# Refining a minibinder against D-arabinitol 2-dehydrogenase

The target is D-arabinitol 2-dehydrogenase (ribulose-forming) from leotiomyceta: MFLPRTPRPLLTSLSWAPRLKAPCDMSLSPRRTLKTLPLFSLEDKTCIVTGSARGLGKEFLTAFALSGAKGACIDLSMKDCESSIASIASQVRDAYPNDPVPELRAYECNATIESDVKTTWAKIVEDFGKVDVLVTAAGIVDNVEAENYEYARWRKMLDINIDGSWLFAREAGKHMLQHNIHGSIILIASMSATICVRPQKQAAYNTSKGAVQMLSKSLATEWGPRGIRVNSLSPGYMKTDLIKGLLENEGKELVNNWEKDIPMGRMAEPHELRGTIVWMASDASSYLNGSDVIVDGGYTAW

The starting design is a minibinder of 71 residues: MSEGSERAKRIARSLLRRMESTGNSSESEFEAMRRFINAEDEEELQDSALDLSDIDQQVSQFLQEIINRDR

Structure prediction before any mutation:
Amino acid sequence: MFLPRTPRPLLTSLSWAPRLKAPCDMSLSPRRTLKTLPLFSLEDKTCIVTGSARGLGKEFLTAFALSGAKGACIDLSMKDCESSIASIASQVRDAYPNDPVPELRAYECNATIESDVKTTWAKIVEDFGKVDVLVTAAGIVDNVEAENYEYARWRKMLDINIDGSWLFAREAGKHMLQHNIHGSIILIASMSATICVRPQKQAAYNTSKGAVQMLSKSLATEWGPRGIRVNSLSPGYMKTDLIKGLLENEGKELVNNWEKDIPMGRMAEPHELRGTIVWMASDASSYLNGSDVIVDGGYTAW
Amino acid sequence: MSEGSERAKRIARSLLRRMESTGNSSESEFEAMRRFINAEDEEELQDSALDLSDIDQQVSQFLQEIINRDR
């Protein structure tokens, strides 16, 4: 049954906007091969991203696959992970139609359960042979006054944001040390690890992200002598599709108020973090270790 | 339910309609948003907002700030 007679967007009525030259046998594309440093390539690397069924984790895995990496999508729902890697594979095919799509695999894992993490890690190593890059991008947030914040929620916040990062980072470190892999581990913190953003009351979240930031420093000093780099990435506000929906209703004022505290005057598009994460994963950042890379449009600079 | 909670649920219903019209959302995302919209008391609303933050941290924070404005 063809529900999809869903037409393509109106773009075809205007899709001819630019006048194009007569075909040559070229491609291409703007497109010819663009020059950059080979050090940014992730070819022959295996990159693992937690929380990559959606959101920034999916953006990061997308960026890695576009840069030539094999990858693991890790999240709570196998169906969502499979959908994510299918979407990523499609994007890579669109960008590089003459190249094979790098191998992407889906893994269902609860990052707060040590046995799940160990089992998932073992299966990833069995499937790929080695892991060169880990990004821990799963996390949650809660906006409740500190004096009213129940202990069970506090535990849940720390379990997901701290322990969920730690358990995967520990398995990655053990693997890289055992196999003498000079890998890169990137823990996703937040600008809230550095400054208490307003007006949100989110003490547990801020504490958890500060802990992640310090965890990255500790692991960097311990594993640096063996050529393993550990850094944190601290995003600012991201203009997700659902945030764009707030601009269409009575949430618009709150979004505008958040943007007033950003020197660049806007939230980031999620794809604007792709260059940073690829750089941090790649050999182009070979001297970056124990750093927190803040990408927040200047929010924390004031 | 407080006025802030009902306002947040109204905004979430508008977001759900956008999700339905764009067709880009997973069943997990729909389920999380519906759970927030259908919460029957403040504790359930708070739990669902925390779970929604796994789907989209920014939207969950915004909805929670709307709830908190009545405090």
């Amino acid at each position: 049954m063809f529900l999809p007679r869903t037409p393509r967007p109106l773009l075809t009525s205007l899709s001819w906007a630019p006048r194009l030259k007569a075909p040559c046998d070229m491609s291409l594309s703007p497109r010819r091969t663009l020059k950059t440093l080979p050090l940014f390539s992730l070819e022959d690397k295996t990159c693992i991203v937690t929380g990559s069924a959606r959101g920034l984790g999916k953006e990061f895995l997308t960026a890695f696959a576009l840069s030539g990496a094999k990858g693991a999508c890790i999240d709570l729902s196998m169906k969502d992970c499979e959908s994510s890697i299918a979407s990523i594979a499609s994007q890579v095919r669109d960008a590089y139609p003459n190249d094979p799509v790098p191998e992407l695999r889906a893994y269902e894992c609860n990052a707060t359960i040590e046995s799940d993490v160990k089992t998932t890690w073992a299966k990833i190593v069995e499937d790929f042979g080695k892991v060169d890059v880990l990004v821990t991008a799963a996390g949650i947030v809660d906006n409740v006054e500190a004096e009213n914040y129940e202990y069970a929620r506090w535990r849940k916040m720390l379990d997901i944001n701290i322990d969920g990062s730690w358990l995967f980072a520990r398995e990655a470190g053990k693997h890289m040390l055992q196999h003498n892999i000079h890998g890169s581990i990137i823990l996703i913190a937040s600008m809230s690890a550095t400054i208490c953003v307003r007006p949100q009351k989110q003490a547990a979240y801020n504490t958890s992200k500060g802990a992640v930031q310090m965890l990255s420093k500790s692991l960097a000093t311990e594993w640096g002598p063996r050529g393993i780099r550990v850094n944190s990435l601290s995003p600012g506000y991201m203009k997700t599709d659902l945030i764009k929906g707030l601009l269409e209703n009575e949430g618009k004022e709150l979004v505008n108020n958040w943007e007033k505290d950003i020197p660049m005057g806007r939230m980031a598009e999620p794809h604007e973090l792709r260059g940073t994460i690829v750089w941090m994963a790649s050999d182009a950042s070979s001297y970056l270790n124990g750093s927190d890379v803040i990408v927040d449009g200047g929010y924390t600079a004031w | 339910m407080s006025e802030g909670s009902e306002r947040a649920k109204r905004i979430a219903r508008s977001l759900l309609r956008r999700m339905e019209s764009t067709g880009n959302s997973s069943e997990s995302e729909f389920e999380a948003m519906r759970r927030f919209i259908n919460a029957e008391d403040e504790e359930e609303l708070q739990d669902s907002a925390l779970d929604l933050s796994d789907i989209d941290q920014q939207v969950s924070q915004f909805l929670q700030e709307i709830i908190n404005r009545d405090r």

Binder helix 1 lies along target residues L242 to E250, while helix 2 reaches target R54 and D80. Helix 3 meets the target's I140 to V144 loop and the basic pair R153 and K156. Helix 4 runs between that loop and a hydrophobic target surface that includes L246, L254 and W258.

All complexes here are models, and the binding outcomes drawn from them are predictions rather than measurements. Each design is made from the running best and compared with it.

## Around the target's 140s loop

Design 1 combines Q61G and Q64N in helix 4 and is predicted to weaken binding. Binder Q61 rests against target V141 and W258 and hydrogen-bonds to N143 and Q202, whereas glycine only grazes N143. The shorter N64 loses a hydrogen bond to the target N143 backbone. Either loss could contribute, and the starting design remains the running best.

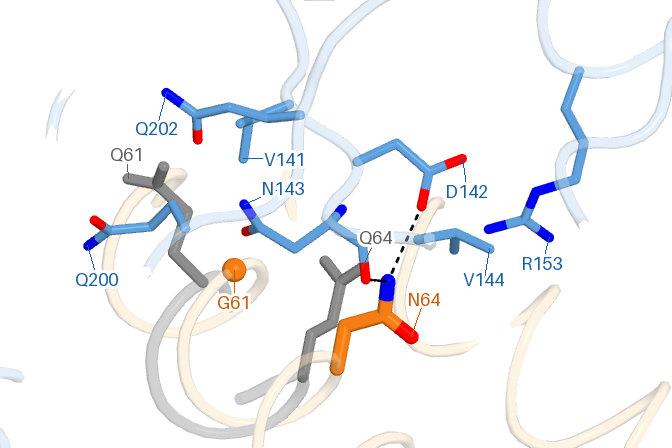
Q61G and Q64N near target V141, N143 and Q202, with old side chains gray, new ones orange and target residues blue. Dashes in these pictures mark polar contacts in a single prediction; the text counts only contacts that most of the models share.

Design 2, with L50K in helix 3 and D56P in the following loop, is computed to be strongly unfavorable. Binder L50 normally nestles among target I140, V141, D142 and K156, and binder D56 hydrogen-bonds to target T240. The mutant cannot be placed reliably, so its contacts are unknown. Added positive charge near target K156, or proline's constrained backbone, may be responsible.

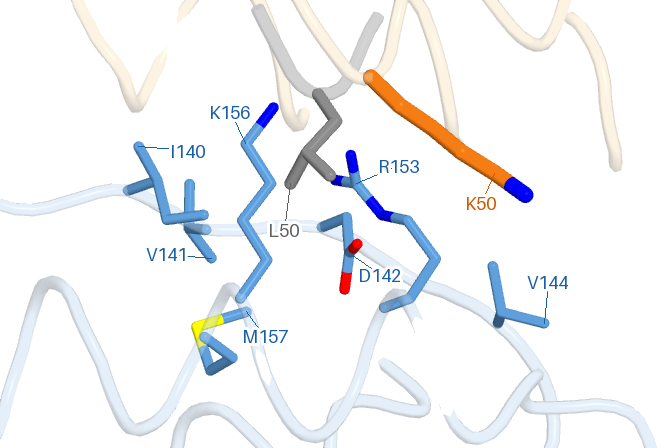
L50K beside target I140, V141, D142 and K156.

Design 3 pairs L15F in helix 1 with E65D in helix 4, and is predicted to be harmful. Phenylalanine keeps the contact with target L246 but exchanges G245 for L242. Binder D65 gains a hydrogen bond to target W258, where the glutamate made only glancing contacts nearby. Helix 1 loses links to target N249 and E250, suggesting that the ring shifts it.

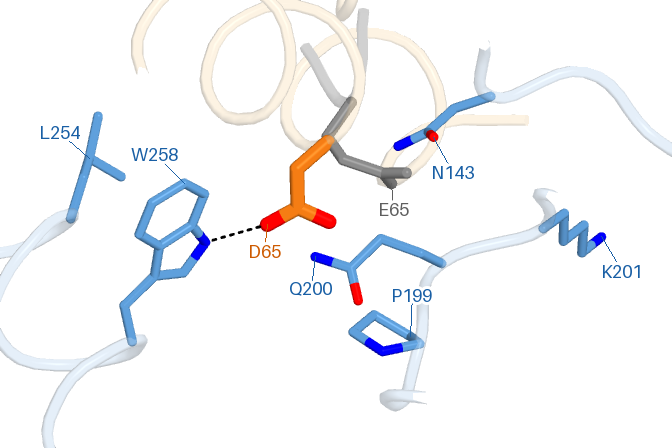
E65D near target N143, Q200 and W258.

Design 4 introduces I55V in helix 3 and Q61N in helix 4, which together are predicted to strengthen binding. Valine leans on target R54, as isoleucine did. Unlike the earlier glycine, N61 preserves hydrogen bonds to target N143 and Q202 and contact with W258. Binder Q64 gains a bond to the target V141 backbone, although binder E29 loses its salt bridge to target R54. A better polar fit to the loop is a plausible explanation. This becomes the running best.

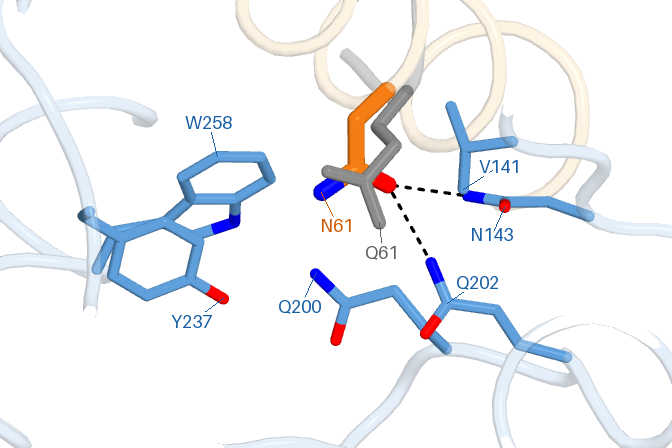
Q61N among target V141, N143, Q202 and W258.

## The hydrophobic surface and its charged rim

Design 5 carries R18Y, D54A, Q57E and F62V, and is computed to be favorable. In helix 1, Y18 replaces salt bridges to target D241 and E248 with packing against both and hydrogen bonds to D241. In helix 3, A54 loosens contact with target I140 but removes a charge that lay near target D75 in the starting model. In helix 4, E57 keeps the hydrogen bond to target Y205, while V62 still meets target L246, L254 and W258 but gives up G251 and V255. No mutation can be credited alone, and all pass into the running best.

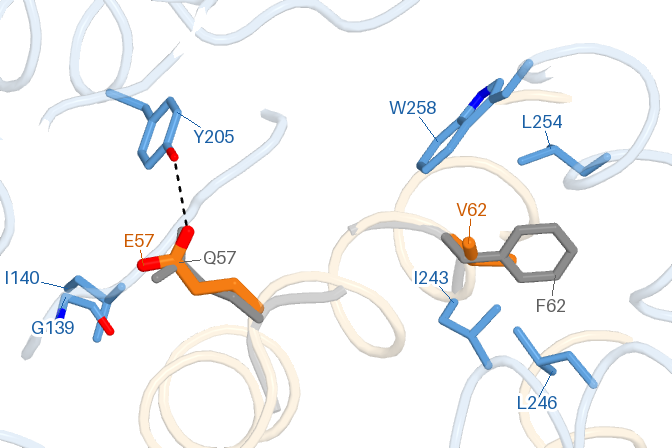
F62V and Q57E with target I140, Y205, L246, L254 and W258.

Design 6 adds S21R, E29D, Q46M and V59A, a set predicted to be helpful. In helix 1, R21 reaches target E248 to form a salt bridge where serine had no lasting partner. In helix 2, D29 restores the bridge to target R54, despite lying near the acidic target D80. In helix 3, M46 retains a backbone hydrogen bond to target R153. In helix 4, A59 keeps target L242 but releases L246. The new charge pairs may explain the gain, though the smaller alanine could also matter. This design becomes the running best.

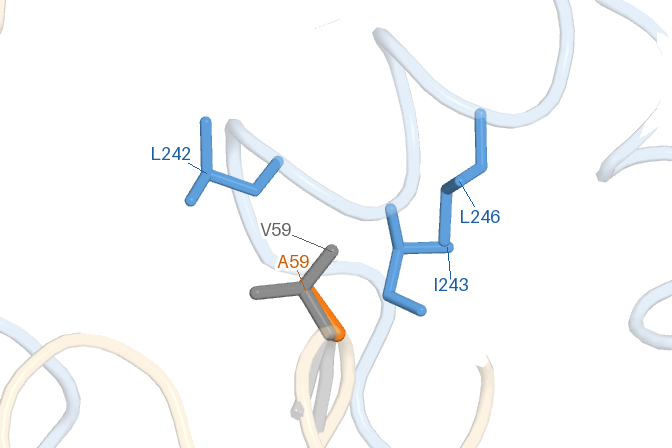
V59A facing target L242, I243 and L246.

Design 7 makes R7E in helix 1 and D47N in helix 3, and is predicted to be harmless. Binder R7 only brushes target E250, so there is little for glutamate to lose. N47 replaces the salt bridge to target R153 with a hydrogen bond, suggesting that a neutral polar partner can suffice. With no clear gain, neither mutation is kept.

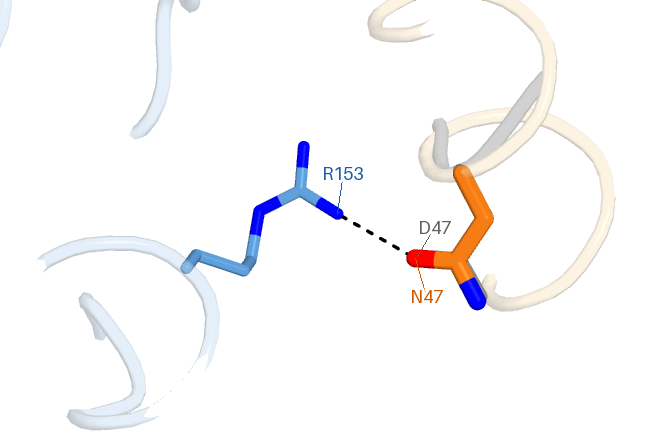
D47N beside target R153.

Design 8 combines M19F in helix 1 with R71E at the C-terminus, and is predicted to weaken binding greatly. F19 keeps methionine's contact with target L242 and extends to D241, while binder Y18 loses its hydrogen bonds to that aspartate. E71 abolishes the salt bridge to target E145 and may be repelled by it. Crowding and charge reversal are both possible causes.

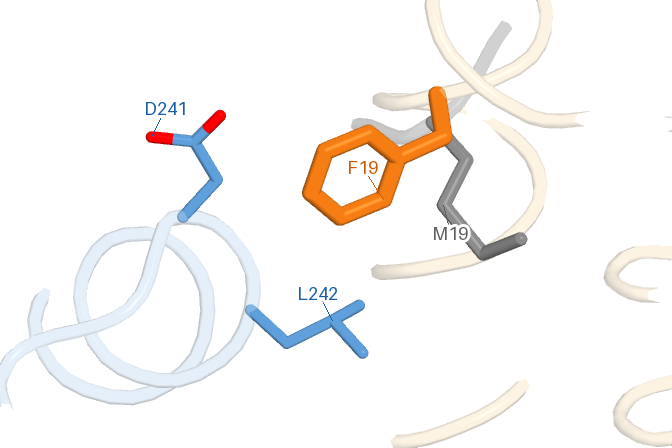
M19F next to target D241 and L242.

## The central contacts of helices 3 and 4

Design 9, containing R21I, L50I, A59V and E65D, is computed to be highly unfavorable. I21 forfeits the salt bridge to target E248. The β-branched I50 leaves target I140 and K156, touching D142 and R153 instead. V59 adds contact with target I243, and D65 hydrogen-bonds to target N143 and Q200 but no longer reaches W258. The losses apparently outweigh the additions, but their shares cannot be separated.

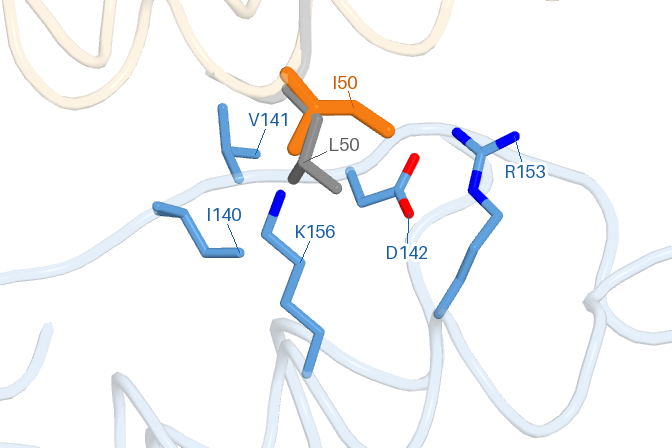
L50I among target I140, D142, R153 and K156.

Design 10 brings together L15Y in helix 1 and E57M, E65H and R69F in helix 4, and is predicted to be very harmful. Y15 shifts from target G245 to L242, as phenylalanine did. M57 touches target Y205 without glutamate's hydrogen bond, and H65 abandons target N143 and Q200 to lie against L254 and W258. F69 loses arginine's marginal contact with target E253. Extra packing seems a poor substitute for these hydrogen bonds.

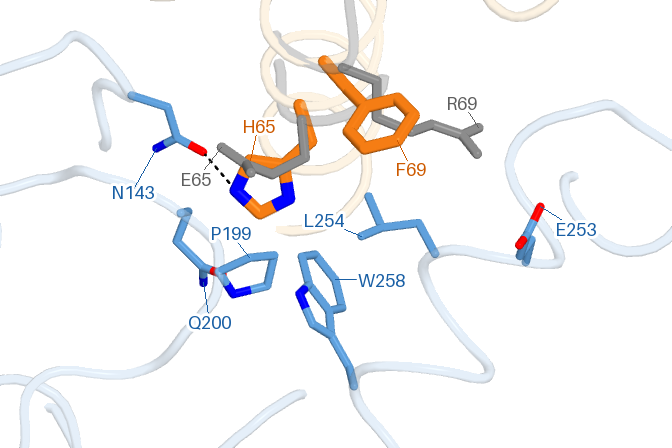
E65H and R69F near target N143, E253, L254 and W258.

In design 11, N24H in the first loop and S53L in helix 3 are predicted to weaken binding sharply. Histidine loses only a faint contact with target D241. Leucine still meets target I140 and V141 but lacks serine's hydrogen bond to the V141 backbone, and binder L50 loses contact with target I140. Position 53 is thus the likelier cause, since a small hydroxyl-bearing side chain suits a close approach to backbone.

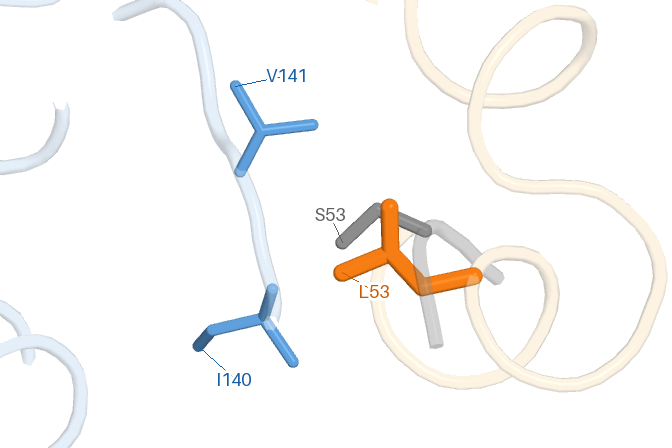
S53L against target I140 and V141.

Design 12 pairs R7V with D56M and is computed to be strongly unfavorable. Position 7 remains at the fringe of target E250. Methionine retains contact with target L242 but loses aspartate's hydrogen bond to T240, and nearby binder Q58 loses its bond to the target M238 backbone and its packing against Y237. D56 probably helps seat the start of helix 4, which would also fit design 2.

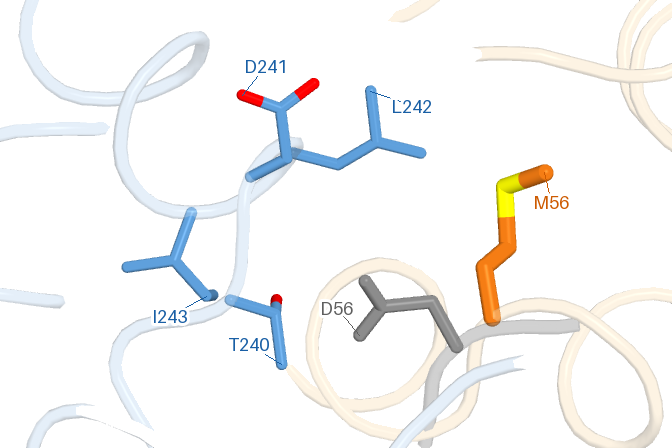
D56M near target T240, D241, L242 and I243.

## Small side chains and neighboring positions

Design 13, with R10F in helix 1 and A59G in helix 4, is predicted to leave binding about the same. F10 gives up the salt bridge to target E250, and glycine only skims target L242, where alanine packed. Binder M33 and D56 gain contacts with that leucine, perhaps compensating. Binder Y18 again loses its hydrogen bonds to target D241, so that loss alone is unlikely to explain design 8. The running best is unchanged.

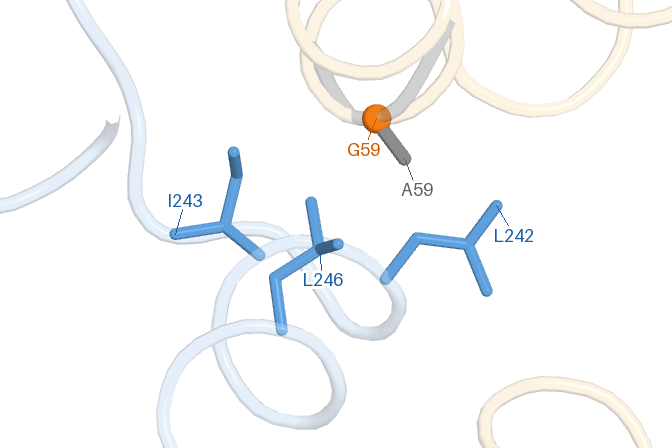
A59G facing target L242, I243 and L246.

Design 14 combines D47P and A59V, and is predicted to be very harmful. Proline removes the salt bridge to target R153 without offering the hydrogen bond that asparagine did, and may distort helix 3. Valine extends alanine's contact with target L242 to I243 and L246. Because valine also appears in the favorable designs 4 and 5, proline is the stronger suspect, though a cost from valine remains possible.

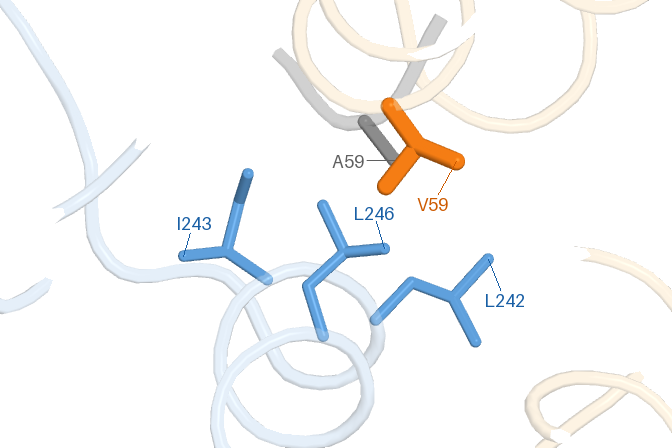
A59V facing target L242, I243 and L246.

Design 15 makes M33E in helix 2 and A54G in helix 3, and is computed to be unfavorable. Glutamate loses methionine's slight contact with target L242, while glycine, like alanine, only grazes target R54, G139 and I140. Elsewhere, binder R7 gains salt bridges, but binder Q58 and E65 lose packing against target Y237 and W258, respectively. These mixed contacts give no clear explanation, although glycine may make the helix less stable.

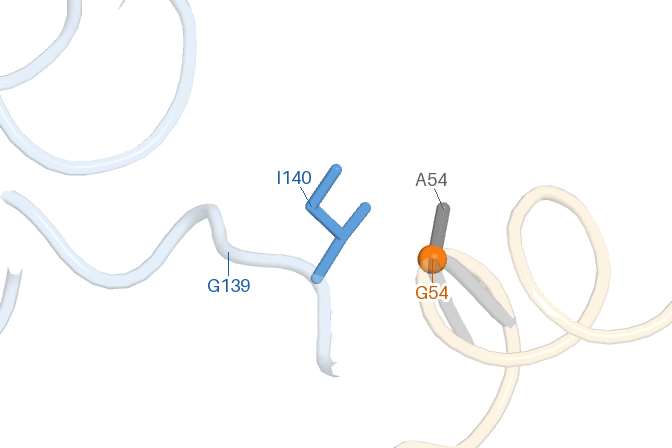
A54G beside target G139 and I140.

## The interface as a whole

Design 6 is the overall best and is predicted to bind far more strongly than the start, with a confidently modeled interface. It carries R18Y, S21R, E29D, Q46M, D54A, I55V, Q57E, V59A, Q61N and F62V.

Its sequence is: MSEGSERAKRIARSLLRYMERTGNSSESDFEAMRRFINAEDEEELMDSALDLSAVDEQASNVLQEIINRDR

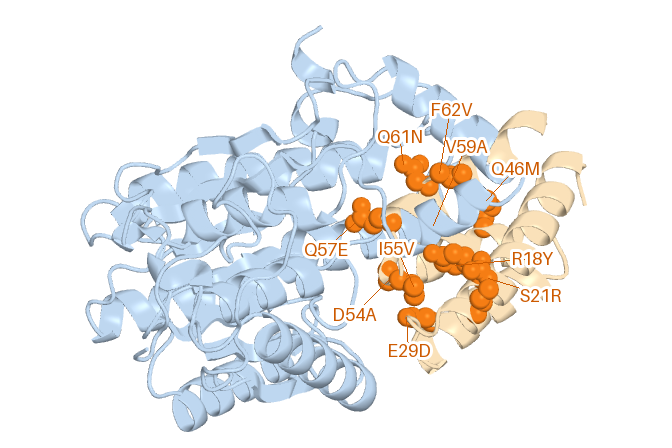
The final complex, with the target pale blue, the binder pale orange and side chains that differ from the start as orange spheres.

Because every design changes several residues, preferences at single positions remain inferences. At the center, the predictions favor well-fitted hydrogen bonds: binder S53 and Q64 to the target V141 backbone, D56 to target T240, E57 to target Y205, and N61 and E65 to target N143. They favor moderate aliphatic side chains for packing, with L15 on target L246, L50 on target I140 and V62 on target L254 and W258. Alanine suffices at binder positions 54 and 59.

Around the rim, the favored design has Y18 lying across target D241 to E248. It places arginines at 21 and 71 opposite target E248 and E145, aspartate at 29 opposite target R54, and a hydrogen-bond acceptor at 47 opposite target R153. Binder positions 7 and 10 appear more forgiving. The predictions disfavor designs with aromatic rings at 15 or 19, hydrophobic replacements at 53, 56 or 57, proline at 47 or 56, glycine at 54 or 61, or a reversed charge at 71.